A minibinder against a bacterial DUF1805 domain-containing protein

The site on this bacterial DUF1805 domain-containing protein is built largely from loops rich in glycine, alanine and serine. Such a surface offers few large hydrophobic groups to bury and many peptide groups that water already satisfies, so a binder has to compensate for the water it displaces.

The target sequence is: MNRPAHTDIDIDIDIDIDLRSLRVVHSITELKAEDAGCIAVSGSHGGLSAARYAVAARPLLSVFNDAGIGKDDAGIAGLALLQLHGLAACTVSHNSACIGDAHSTLNEGVIQHMNNAARALGVAPGQRCVEVVEALRSTKR

The starting minibinder, 73 residues long, is: GYYIPYDPLDSKKQQKYLIRKGAEQNPDLDEKDINPDDYELIEQFYDKEEDTLYFTFESKKTGQKIDGYEPLL

A model of the two together, with the target as the first chain:
């Protein structure tokens, strides 16, 4: 039985140790401690109450819906809270994606607000959520 | 009730989604029989303590109401 003496690509494919796992969850409350370092895409609003769950779970990046932003920036207020904990976060525009629908956030969402930690990851206004996820999962920075 | 930030100009996509959610939550309704274009949002209420949007749609053709909720947390 002959064995090739070269790189085994099948081994590389079979090993899924990607620290940047994608979590597409109905609600940010579905994240658990084992999801730390994931890219979390949810249908949740980006306000303080939702952001506290991301503080606890510590994803690499959280993507929320801005809920129309609202009075005193309520729908994006979670971005500053997450920034205080060093956690990257951004919101897609409520015009681009249905709040409550994580698949809409991922597939249709257009990012309009982000905190400084997210900007350091390369997140910029006008990007589609799917583009941001793809860039991060390619292990760029 | 509480206010939810809501922009009516971009409401068609969101309303279709919420109508489907409401239909799923009501066992007397069959989603296949519901044309979202026949319905209008007549009431919405955001419960900040539950982080849940409550809504009611009403058919312009029959007056059938679709009540539902969507957790936003």
């Amino acid at each position: 039985m002959n064995r090739p003496a070269h790189t085994d690509i099948d081994i590389d494919i079979d090993i899924d140790i990607d620290l940047r796992s994608l979590r597409v969850v109905h609600s940010i409350t579905e994240l658990k401690a084992e999801d730390a370092g994931c890219i979390a895409v949810s249908g949740s609003h980006g306000g303080l109450s939702a952001a506290r769950y991301a503080v606890a779970a510590r994803p690499l990046l959280s993507v929320f819906n801005d809920a129309g932003i609202g009075k005193d920036d309520a729908g994006i207020a979670g971005l500053a809270l997450l920034q205080l904990h060093g956690l990257a976060a951004c919101t897609v525009s409520h015009n681009s994606a249905c709040i409550g629908d994580a698949h809409s956030t991922l597939n249709e969402g257009v990012i309009q607000h982000m905190n400084n930690a997210a900007r350091a990851l390369g997140v910029a206004p006008g990007q589609r959520c799917v583009e941001v996820v793809e860039a991060l999962r390619s292990t760029k920075r | 009730g509480y206010y939810i930030p809501y922009d009516p100009l971009d409401s068609k996509k969101q309303q279709k989604y919420l109508i489907r959610k409401g239909a799923e939550q009501n066992p007397d309704l069959d989603e296949k029989d519901i044309n979202p274009d026949d319905y209008e949002l007549i009431e919405q209420f955001y419960d900040k303590e539950e982080d849940t949007l409550y809504f009611t749609f009403e058919s312009k053709k029959t007056g059938q109401k679709i009540d539902g909720y969507e957790p936003l947390l």

The structures are computed, and every change in binding described here is a prediction rather than a measurement. Each variant is made from the best design so far and compared with it, and all substitutions are in the binder.

Q14R, in the binder's first helix, ranks worse than the start. The glutamine lies against target C98 and hydrogen bonds to the backbone of target I99. With arginine, the complex cannot be modelled reliably. Arginine also donates hydrogen bonds, but its longer, charged side chain may not fit so close to the target's main chain.

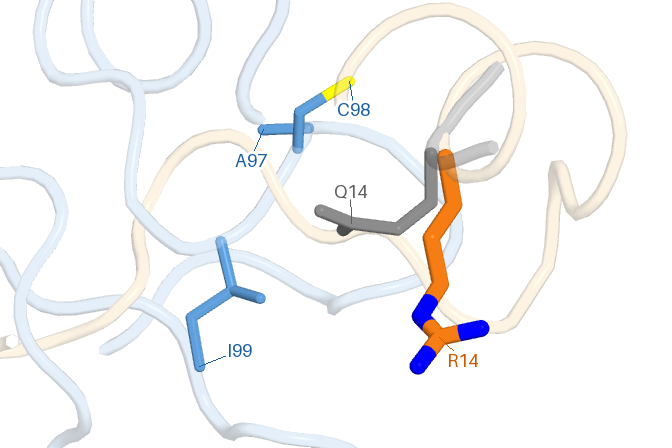
Q14R laid onto the earlier design's pose beside target A97, C98 and I99, with the old side chain gray, the new one orange and target residues blue. The close-ups each come from a single predicted structure, whose polar contacts are dashed; the text goes by what most predictions agree on, which may be fewer bonds.

Y17L, a turn further along that helix, is predicted to diminish binding. The tyrosine rests against target C98 and D101 and hydrogen bonds to the backbone of target G100. The variant has no trustworthy placement, perhaps because leucine offers neither a flat ring nor a polar group.

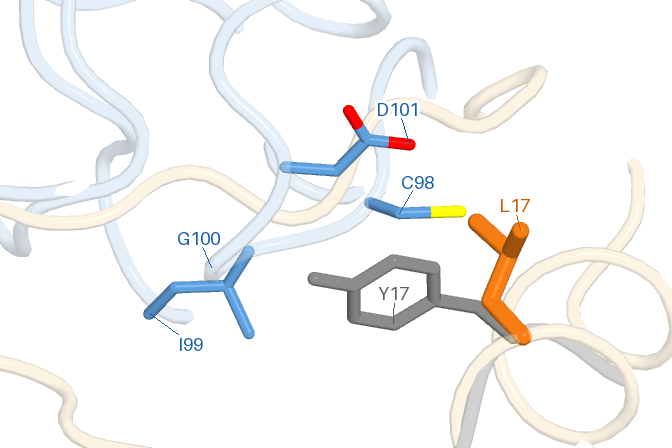
Y17L laid onto the earlier design's pose, with target C98, I99, G100 and D101.

Combining P5D with Y17L is inferior by the score. P5, in the binder's N-terminal loop, touches target G68, and aspartate trades its rigid ring for a charge. No dependable complex emerges, and since Y17L is unfavorable alone, the effect of P5D cannot be separated.

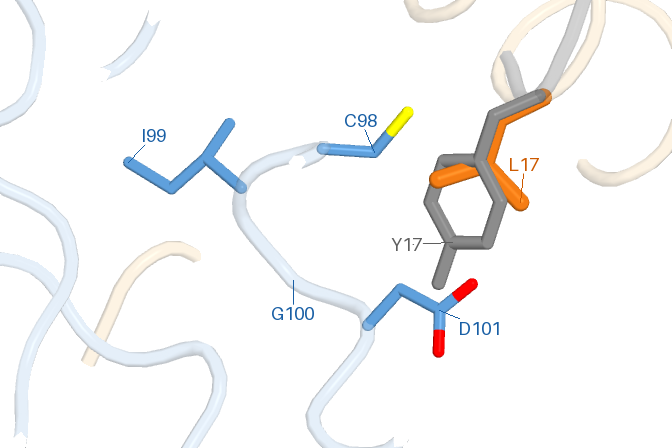
Y17L in the variant that also carries P5D, with target C98, I99, G100 and D101.

With D7N, in the N-terminal loop, the modelled interface improves. The aspartate only grazes target H94, and the asparagine makes no persistent contact, although binder K13 now settles against its salt-bridge partner, target E108. Removing a negative charge may help indirectly, but the local contacts do not explain the gain. D7N is carried forward.

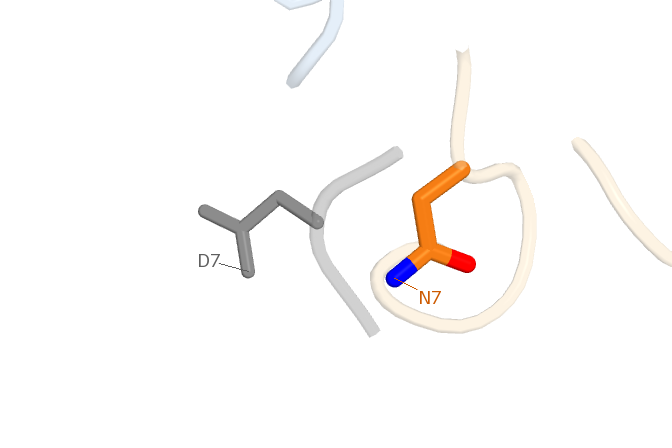
D7N, with the old binder laid onto the new pose and no target residue near enough to draw.

Y17R makes predicted binding far weaker than in the D7N design. There the tyrosine covers target C98, G100 and D101 and keeps its hydrogen bond to G100. Arginine leaves the binder's position unresolved, suggesting that a donor on a long, flexible chain cannot stand in for one on a ring.

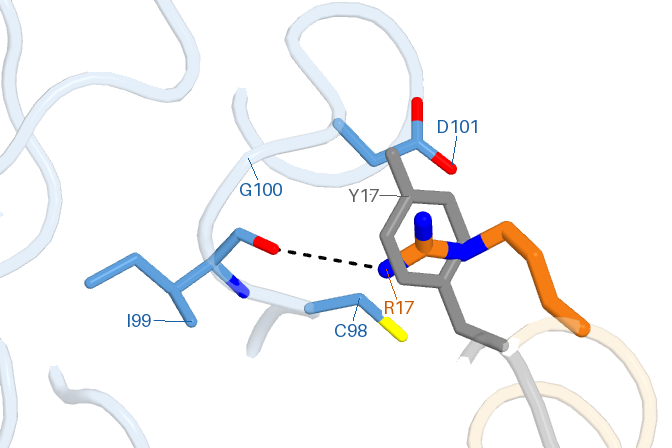
Y17R beside target C98, I99, G100 and D101.

G1V together with Y17L ranks far worse. The binder's N-terminal glycine has no lasting contact with the target, whereas leucine again removes the tyrosine's ring and hydroxyl, and no reliable model results. Y17L is the likelier cause, though a further cost from valine cannot be excluded.

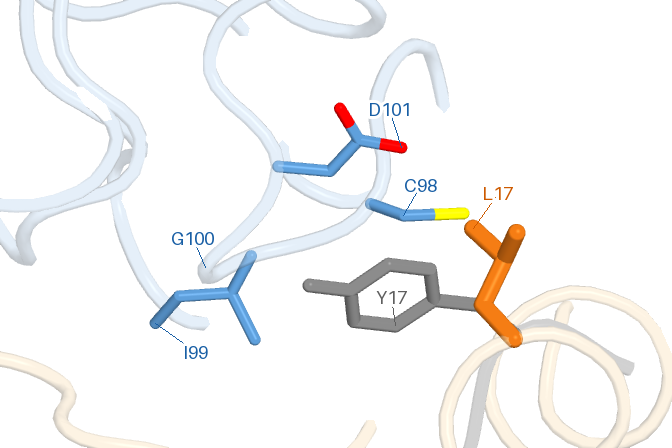
Y17L in the variant that also carries G1V, with target C98, I99, G100 and D101.

With K13G, in the first helix, the modelled interface deteriorates sharply. The lysine lies along target C98 and E108 and forms a salt bridge with the latter. Glycine can do neither and also tends to destabilize helices, so either effect could explain why the variant finds no convincing position.

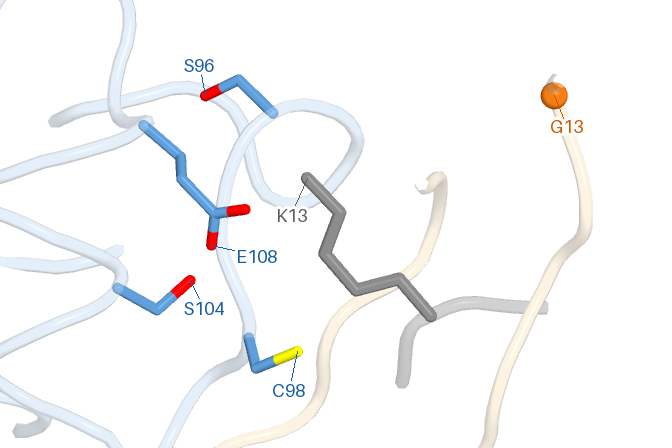
K13G laid onto the earlier design's pose, with target S96, C98, S104 and E108.

D51L, in the binder's second strand, is far inferior by the score. The aspartate sits against target H45 and hydrogen bonds to both it and target S49. Leucine has a similar branched shape but cannot accept those bonds, and the bound arrangement becomes uncertain. This spot appears to need a polar partner.

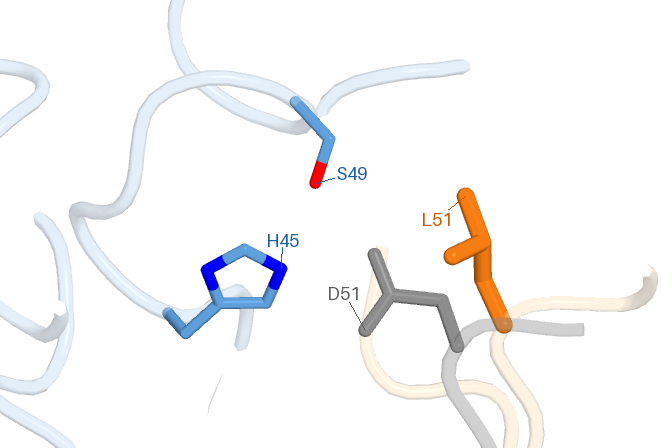
D51L beside target H45 and S49.

P8L with L72F, in loops near opposite ends of the binder, is predicted to boost binding. The proline has no stable contact, while the new leucine reaches target H94. The phenylalanine keeps what L72 has, a main-chain hydrogen bond with target H45 and contact with target I99. Extra nonpolar contact at position 8 or a broader side chain at 72 could be responsible, but neither is tested alone. Both join D7N in the best design so far.

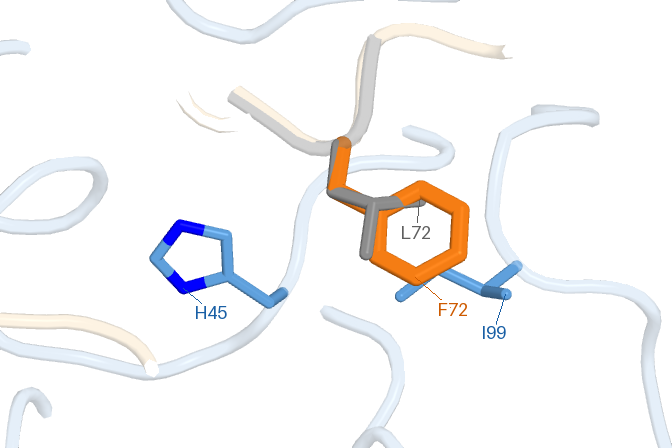
L72F in the variant that also carries P8L, with target H45 and I99.

Y17K on this new background ranks worse. Lysine still touches target C98 but gives up target G100 and D101, including the hydrogen bond. Elsewhere, the backbone of binder N7 gains a hydrogen bond to target H94 and binder F72 leans on target H45, while binder L73 loses target S49. These shifts apparently do not make up for the missing ring and its bond.

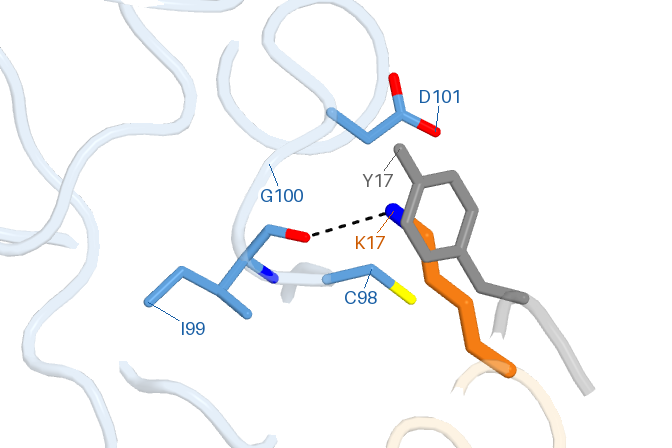
Y17K beside target C98, I99, G100 and D101.

Predicted binding is weaker with Y3W and N7L, both in the N-terminal loop. In the best design so far, Y3 nestles against target G70, A74 and G75, and N7 skims target G68 and H94. Neither replacement holds a contact. Tryptophan may be too bulky for this glycine-rich patch, but the loss of the asparagine could also matter.

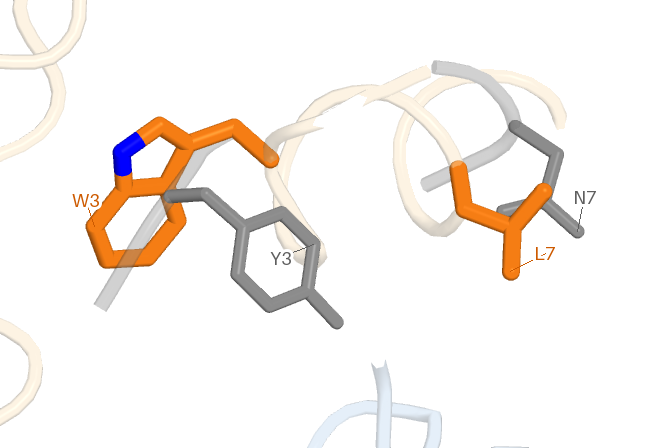
Y3W and N7L, with the old binder laid onto the new pose and no target residue near enough to draw.

Y2G, in the same loop, is inferior by the score. The tyrosine meets target H45 and A67, whereas glycine only brushes target A74. The variant probably buries less surface, and a more flexible terminus may cost more to hold in place.

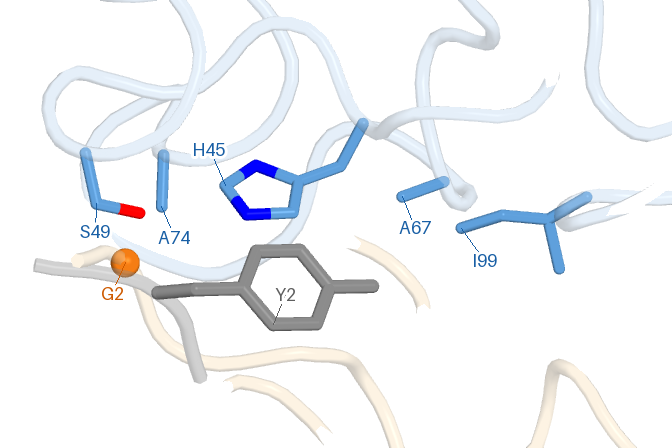
Y2G with target H45, S49, A67, A74 and I99.

K13G, now in the design carrying L8 and F72, ranks far worse. Here the lysine hydrogen bonds to the backbone of target S96, besides touching target C98 and pairing with target E108. The glycine variant again cannot be placed with confidence, so the two loop substitutions do not seem to make this lysine dispensable.

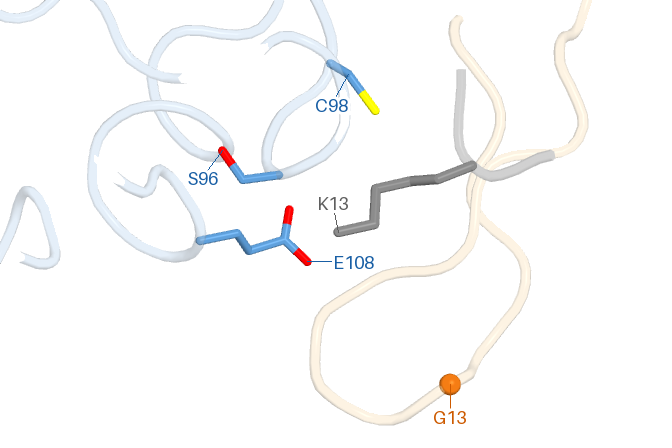
K13G laid onto the earlier design's pose, with target S96, C98 and E108.

Y17T with P71R is predicted to diminish binding greatly. Threonine has a hydroxyl, but it is probably too short to reach target G100 as tyrosine does, and its beta branching suits a helix poorly. P71, in the binder's third strand, has only marginal contact with that same glycine. With no credible complex to inspect, the loss cannot be divided between the two.

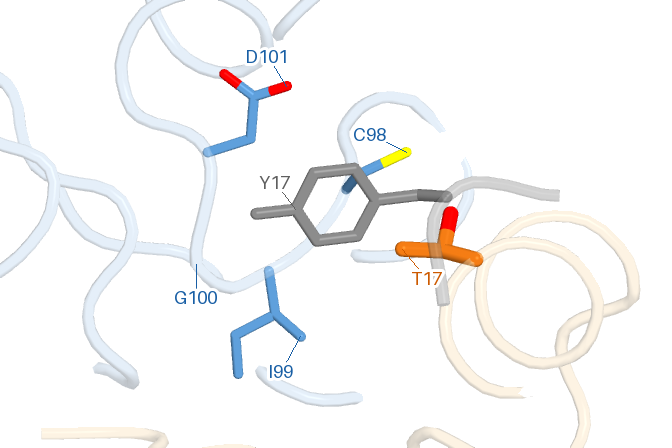
Y17T in the variant that also carries P71R, with target C98, I99, G100 and D101.

The modelled interface deteriorates with F72Y. The main-chain bond with target H45 and the contact with target I99 both survive, and the tyrosine also reaches target G100. The contacts therefore do not explain the result, although partly burying a hydroxyl without a partner is one possible cost.

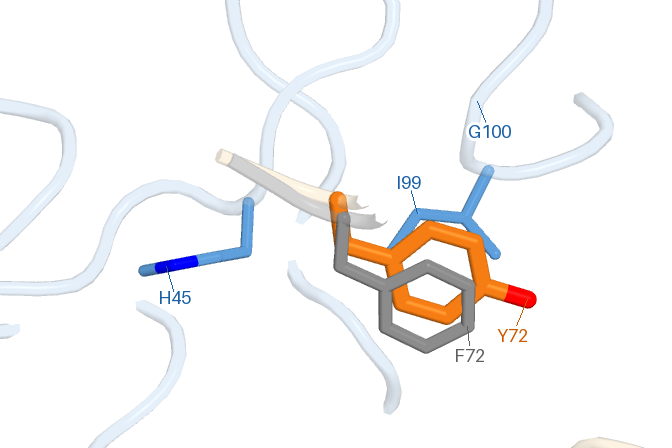
F72Y beside target H45, I99 and G100.

Y17H is far superior by the score and is kept. Histidine stays against target C98, gives up target G100 and D101, and hydrogen bonds to the backbone of target I99 instead. The N-terminal loop gains too: binder P5 forms a main-chain hydrogen bond with target K71, and binder Y6 both contacts and hydrogen bonds to target H45. Histidine shares with tyrosine a hydrogen-bonding aromatic side chain, which leucine, arginine, lysine and threonine lack. Being smaller, it may let the whole binder seat more favorably.

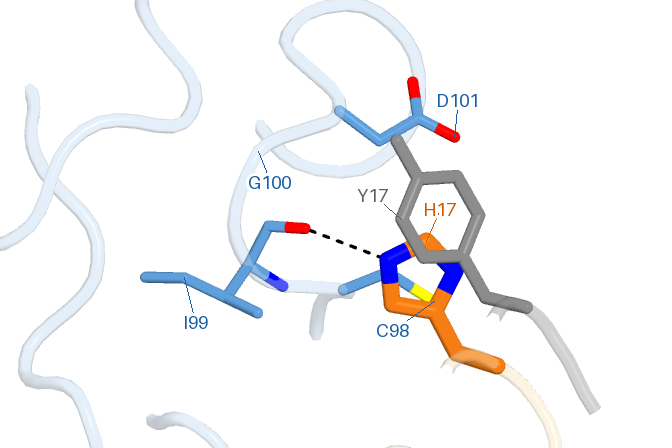
Y17H beside target C98, I99, G100 and D101.

The best design overall carries D7N, P8L, Y17H and L72F, ranks far better than the start, and has a confidently predicted interface. Its sequence is: GYYIPYNLLDSKKQQKHLIRKGAEQNPDLDEKDINPDDYELIEQFYDKEEDTLYFTFESKKTGQKIDGYEPFL

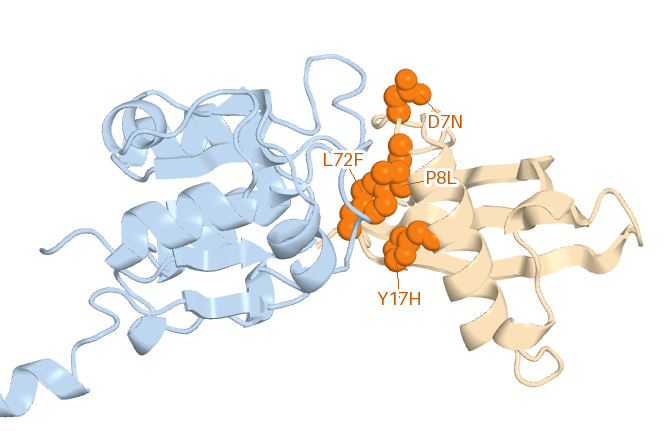
The final complex, with the target pale blue, the binder pale orange and the side chains from D7N, P8L, Y17H and L72F as orange spheres.

The predictions favor a binder whose first helix hydrogen bonds to the main chain of the target's H94 to G100 loop while gathering around target C98. Binder position 17 does best with a compact, polar ring, histidine ahead of tyrosine. Position 14 favors glutamine over arginine, and in the final model its amide bonds to the backbones of target H94, A97 and I99. Position 13 favors a lysine that pairs with target E108.

Around target H45, the models favor aspartate at binder position 51, bonded to target S49, and a nonpolar side chain at 72, with phenylalanine ahead of tyrosine. Binder L73, which is never varied, lies among target T29, S49, A50 and Y53 while its backbone bonds to target S27 and S44. The binder's N-terminal loop completes the interface, with N7 and L8 making main-chain bonds to target A67, and Y3 and Y6 lying against the adjoining target loop.

The predictions argue against glycine at binder positions 2 and 13, leucine in place of the carboxylate at 51, and the non-aromatic side chains tried at 17. They also disfavor tryptophan at 3 combined with leucine at 7. On this surface, well-placed hydrogen bonds and side chains of the right size appear to count for more than added bulk.